Biochemist: The target is a bacterial YlxR family protein: MTRRKHKPQRMCVACRQSQDKKTLVRLVRTSDGVFVDETGKLPGRGAYLHADPSCWESGMNKHLQKALRTTFSEEDLARLRAYLDSMAVDSDSDKQVPIAGDSEK

The starting design is an 88-residue minibinder: QLYPLPVSLEEARRLVRLARRRGLRRDRVRLFGEEWRARVQAFERRGVRTYVFEPAEPRRGRLLFAVIVIRRGRDSLRVRARLYEAPQ

Where do they meet?

Structural biologist: The binder's sheet lies against a target helix carrying Ala78, Ala82 and Ser86. Binder residues 75 to 79 pair, backbone to backbone, with the target stretch from Lys95 to Ile99, and binder arginines meet the target's Asp85, Asp90 and Asp94 in between. All structures and binding changes here are computed rather than measured, reflecting how a model rates each variant's interface.

Biochemist: The first step is Leu63Arg in the binder. What happens?

Structural biologist: Predicted binding is improved. The leucine in this loop has no consistent partner, whereas arginine lies against target Glu74 and forms a salt bridge. That charge pair probably outweighs the loss of a hydrogen bond from binder Arg82 to target Ser91. This variant becomes the running best.

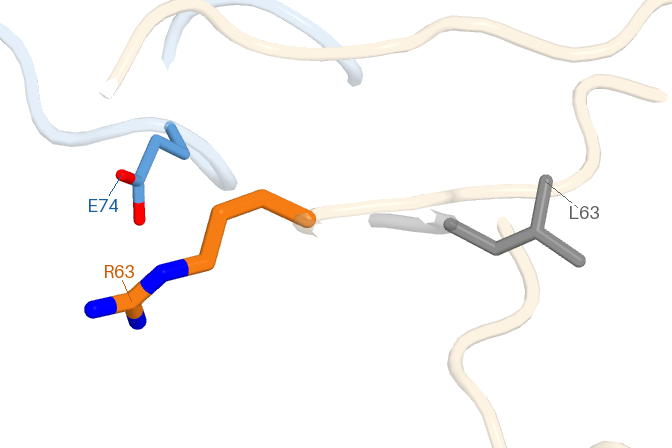
Leu63Arg beside target Glu74, with the old side chain gray, the new one orange and target residues blue. Only one of the repeated predictions is pictured each time, with dashes for its possible hydrogen bonds; the description keeps to bonds found in a majority of the models.

Biochemist: With that in place, what about Ala86Val?

Structural biologist: Predicted binding is essentially unchanged. Both residues rest against target Glu74 from a binder loop, so the extra methyl groups seem to add little. Alanine stays.

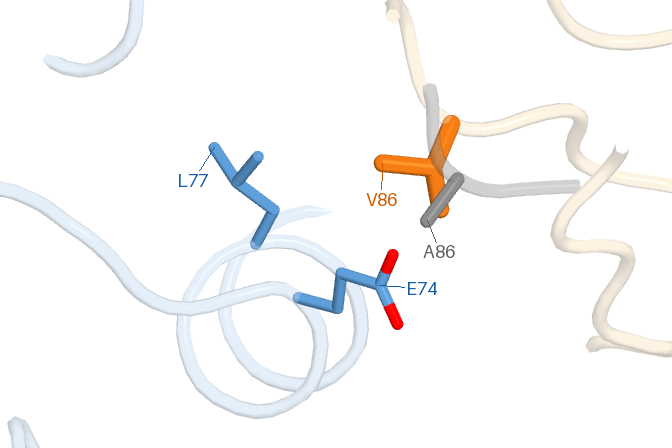
Ala86Val with target Glu74 and Leu77.

Biochemist: How does Val40Phe fare?

Structural biologist: It improves predicted binding and is carried forward. In the binder's third strand, valine touches target Arg79, while phenylalanine lies against target Glu75. The broad ring may cover the helix surface better, since even charged side chains offer carbon atoms to pack against. Elsewhere, binder Val67 gains contact with target Asp85, and binder Tyr84 leaves target Ala78.

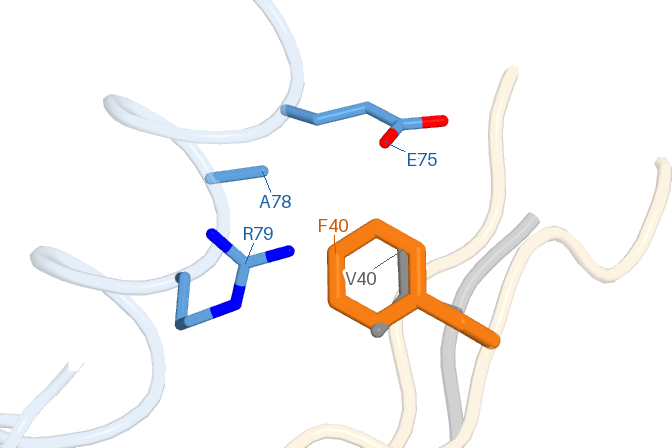
Val40Phe with target Glu75, Ala78 and Arg79.

Biochemist: And Arg45Tyr/Arg72His/Asp75Val together?

Structural biologist: Predicted binding is greatly reduced, and the binder can no longer be placed reliably. In the running best, its Arg45 forms a salt bridge with target Glu38, touches target Tyr83 and hydrogen-bonds to target Ser86. Its Arg72 meets the target's Ile99 and pairs with Asp102, while its Asp75 bonds to target Ile99 through the backbone. Removing positive charges from these acidic partners is a plausible cause, but the replacements aren't separated.

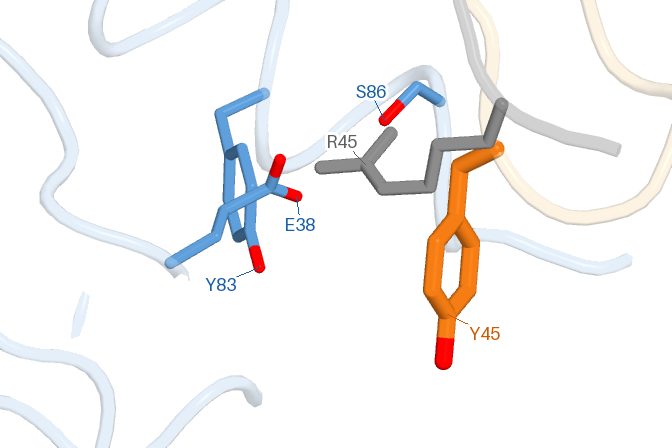
Arg45Tyr, overlaid on the earlier pose, with target Glu38, Tyr83 and Ser86.

Biochemist: What does Glu34Tyr do?

Structural biologist: It reduces predicted binding. Neither residue at this third-strand position keeps hold of the target, and binder Ala86 gains a contact with target Glu74. The contacts don't explain the decline.

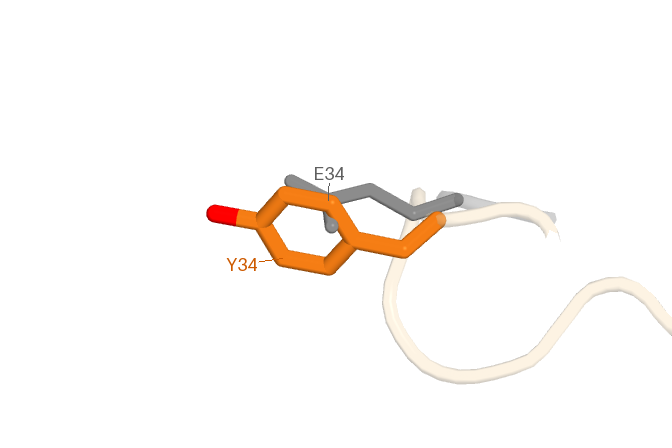
Glu34Tyr, with no target residue near enough to draw.

Biochemist: Next comes Leu2Phe/Ala42Lys/Leu77Asp.

Structural biologist: Predicted binding is sharply reduced, and the binder shifts on the target. Its positions 2 and 42 go from glancing contacts to firmer ones, phenylalanine with target Ala82 and Asp85, lysine with target Glu38. However, binder Phe40, Thr50 and Val52 lose contacts along the target helix. Binder Asp77 keeps the backbone bond to target Val97 but loses leucine's packing against target Ile99. A charge in that greasy spot is probably costly, though any of the replacements could contribute.

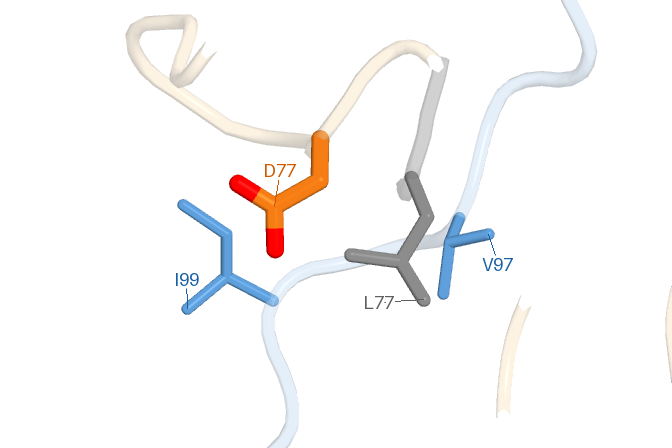
Leu77Asp with target Val97 and Ile99.

Biochemist: What about Asp75Ala alone?

Structural biologist: That leaves predicted binding about the same. This binder loop residue hydrogen-bonds to target Ile99 through its backbone, which alanine does too, so the carboxylate appears dispensable. The running best stays as it is.

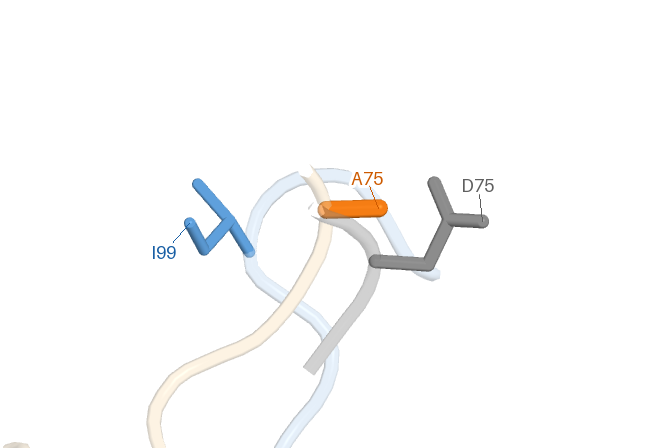
Asp75Ala with target Ile99.

Biochemist: And Val52Ile?

Structural biologist: Predicted binding is reduced. Either residue sits against target Ala78 from the binder's fourth strand, and binder Tyr84 and Pro87 even gain contacts with the helix. The extra carbon may disturb a close fit, but the contacts offer no clear cause.

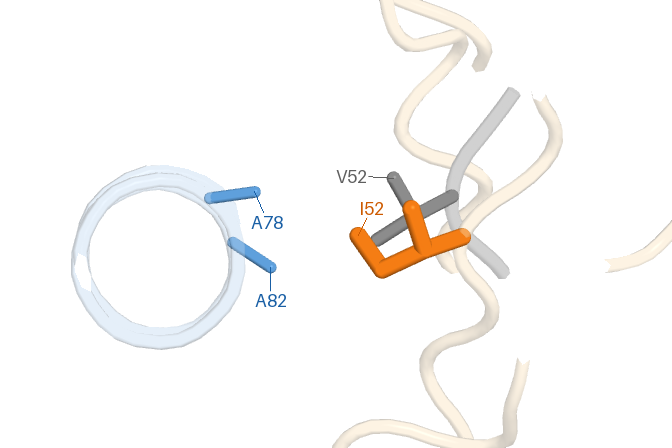
Val52Ile with target Ala78 and Ala82.

Biochemist: What follows from Phe43Arg?

Structural biologist: A large reduction in predicted binding, with no dependable arrangement of the complex. From the third strand, the phenylalanine nestles among the target's Val36, Arg79, Ala82 and Tyr83. Arginine would bring a positive charge into a largely nonpolar patch that already has an arginine beside it, which likely explains the loss.

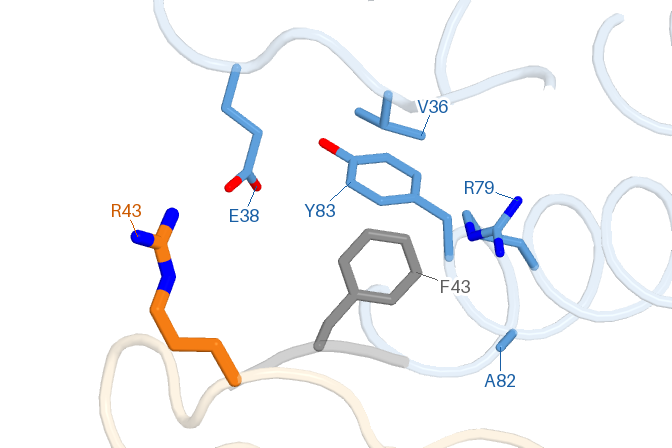
Phe43Arg, overlaid on the earlier pose, with target Val36, Glu38, Arg79, Ala82 and Tyr83.

Biochemist: And next door, Ala42Val?

Structural biologist: Predicted binding is reduced here. Alanine only grazes target Ala82, while valine presses against both it and target Arg79, and binder Pro87 reaches target Leu77. More contact needn't mean a better fit; a small residue may let the sheet settle more comfortably on the helix.

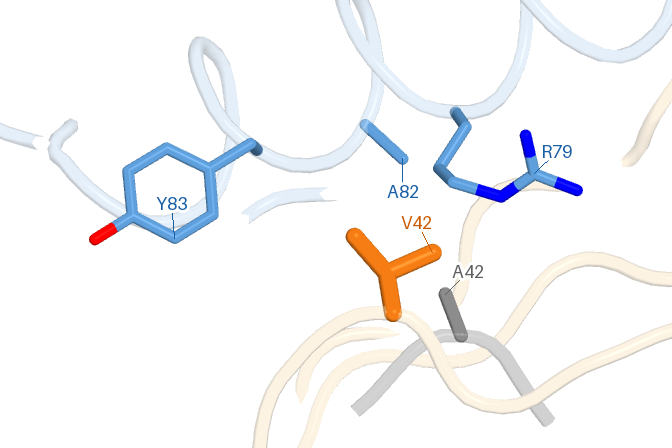
Ala42Val with target Arg79, Ala82 and Tyr83.

Biochemist: How about Phe43Arg/Phe65Arg/Asp75Arg?

Structural biologist: The combination strongly reduces predicted binding and leaves the binder's placement uncertain. It removes the ring at binder position 43 and also that of Phe65, which rests on target Ala78 and Arg81, and it alters the loop residue bonded to target Ile99. Phe43Arg causes a large drop alone, so this says little about the other replacements.

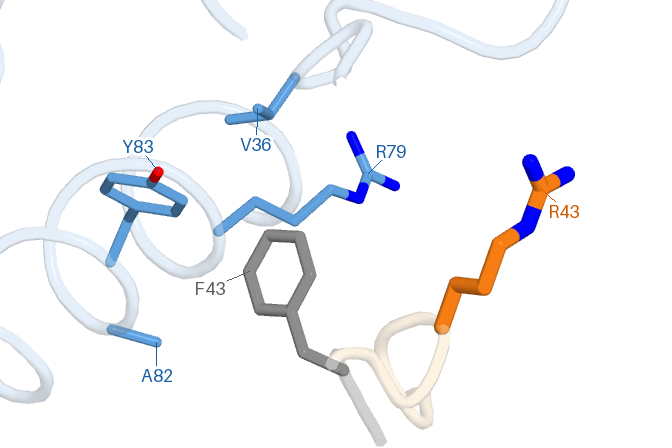
Phe43Arg with target Val36, Arg79, Ala82 and Tyr83.

Biochemist: The next step is Thr50Ala/Gly73Arg/Asp75Ala.

Structural biologist: Predicted binding is greatly improved, and all three replacements enter the running best. In the binder's loop, Gly73 only brushes target Ile99, whereas Arg73 forms a salt bridge with target Asp90, and Ala75 keeps its backbone bond. In the fourth strand, Ala50 touches target Ala82 more lightly than threonine does. Binder Arg80 also gains a salt bridge with target Asp85, while some contacts go, including binder Phe65 with target Ala78.

A more positive loop plausibly suits this acidic stretch, and a smaller residue may ease the fit over the helix. Asp75Ala is neutral alone, which points to the other replacements or the combination, but none can be singled out.

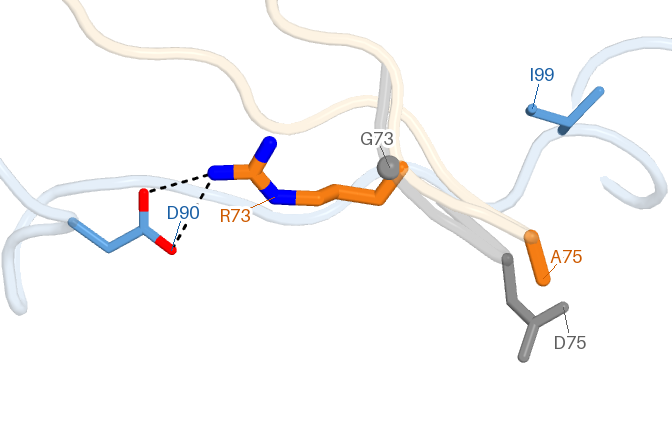
Asp75Ala and Gly73Arg with target Asp90 and Ile99.

Biochemist: On that background, what does Phe43Tyr do?

Structural biologist: It reduces predicted binding. Phenylalanine now contacts the target's Ala82, Tyr83 and Ser86. Tyrosine keeps the latter two but loses Ala82, and binder Arg45 comes away from target Tyr83. Together with the arginine result, this suggests the site prefers a ring with no polar group.

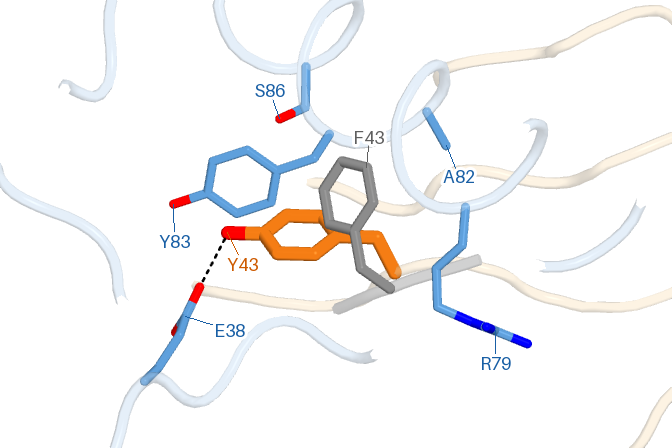
Phe43Tyr with target Glu38, Arg79, Ala82, Tyr83 and Ser86.

Biochemist: And Leu9Ala/Val67Leu/Arg82Phe?

Structural biologist: Predicted binding is reduced. Position 9, in the binder's helix, only skims the target either way, and binder Leu67 adds target Arg81 to valine's contact with Ala82. Binder Phe82 still touches target Asp85, but lacks arginine's salt bridge to it and hydrogen bond to target Ser93. Binder Arg80 loses its bonds to target Asp85 and Ala88 as well. The thinner polar network may be responsible, despite new bonds from binder Arg71, but no replacement is isolated.

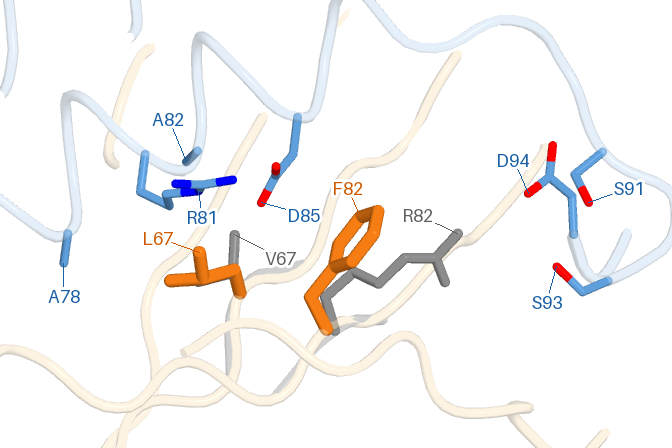
Val67Leu and Arg82Phe with target residues including Arg81, Ala82, Asp85 and Ser93.

Biochemist: What happens with Val48Ala?

Structural biologist: Predicted binding is greatly reduced, and no trustworthy complex emerges. The valine has only a faint contact with target Ser86, so the interface doesn't account for this. Valine favors strands more than alanine does, and may help support the binder's fourth strand.

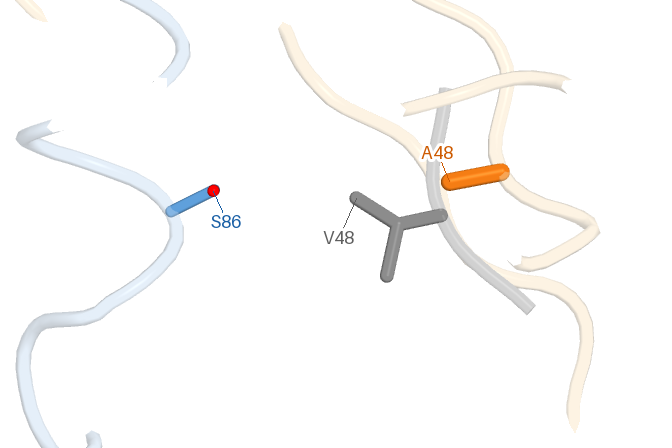
Val48Ala, overlaid on the earlier pose, with target Ser86.

Biochemist: And Arg80His?

Structural biologist: That replacement reduces predicted binding. From the binder's sixth strand, arginine forms salt bridges with target Asp85 and Asp94 and hydrogen-bonds to the target backbone at Asp85, Ala88 and Val89. Histidine reaches only Asp94, through packing and a hydrogen bond, and binder Arg82 loses its own salt bridge. Being shorter and mostly neutral, histidine probably cannot hold this acidic loop in the same way.

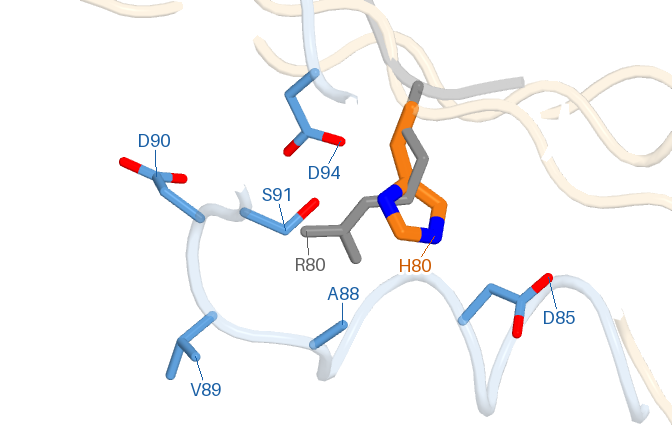
Arg80His with target Asp85, Ala88, Val89, Asp90, Ser91 and Asp94.

Biochemist: How does Leu2Phe/Leu9Met/Val69Lys compare?

Structural biologist: Its predicted binding is much reduced. Binder Phe2 adds target Arg81 to leucine's contact with Asp85, Met9 settles more firmly on target Lys95 and Val97, and Lys69 touches target Ser86 as valine does. Binder Arg71 gains a salt bridge, yet hydrogen bonds from the binder's Val7, Arg71 and Arg80 to the target's Lys95, Ser86 and Ala88, respectively, disappear. The larger side chains may push the target out of alignment, though which matters most is unclear.

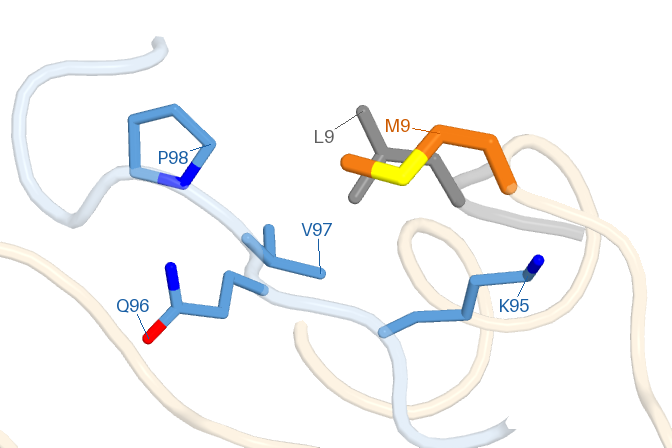
Leu9Met with target Lys95, Gln96, Val97 and Pro98.

Biochemist: What about Gln1Glu/Val79Glu/Arg82Asn?

Structural biologist: Predicted binding is severely reduced, with the binder's position unresolved. In the running best, its Gln1 hardly meets target Arg81, Val79 pairs with the backbone of target Lys95, and Arg82 bonds to target Asp85 and Ser93. Each replacement makes the binder less positive, which probably suits this acidic site poorly, and glutamate may also unsettle the pairing strand. Their separate effects are unknown.

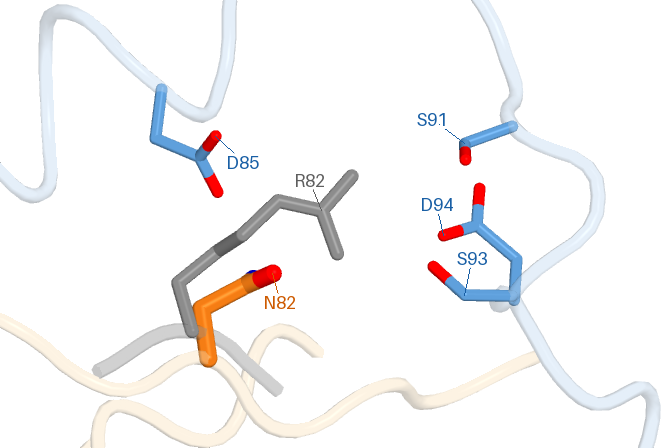
Arg82Asn, overlaid on the earlier pose, with target Asp85, Ser91, Ser93 and Asp94.

Biochemist: Which design ranks highest overall?

Structural biologist: The one carrying Val40Phe/Thr50Ala/Leu63Arg/Gly73Arg/Asp75Ala. Its interface is modelled with confidence, and predicted binding is greatly improved over the start. Its sequence is: QLYPLPVSLEEARRLVRLARRRGLRRDRVRLFGEEWRARFQAFERRGVRAYVFEPAEPRRGRRLFAVIVIRRRRASLRVRARLYEAPQ

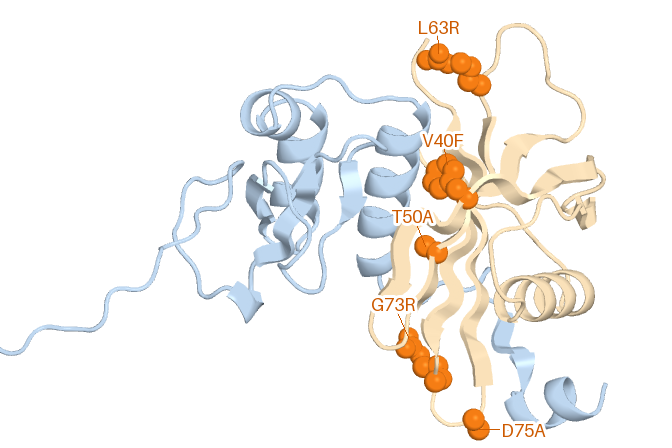
The whole final complex, with the target pale blue, the binder pale orange and side chains that differ from the start as orange spheres.

Biochemist: So what does this target want from a binder?

Structural biologist: The predictions favor a nonpolar sheet face over the target helix, with binder Phe40 and Phe43 supplying rings and Ala42, Ala50, Val52, Val67 and Val69 staying compact. Around that face they favor arginines that reach the target's acids: binder Arg63 to Glu74, Arg73 to Asp90, Arg80 to Asp85 and Asp94, and Arg82 to Asp85. They also favor backbone pairing with target Lys95, Val97 and Ile99, through binder Val79, Leu77 and position 75, where alanine is enough.

They disfavor polar or charged groups at binder position 43, extra bulk at 42 or 52, trimming Val48 and shortening Arg80. On the less direct evidence of combined replacements, they also disfavor removing other interface arginines or putting acids into the pairing strand.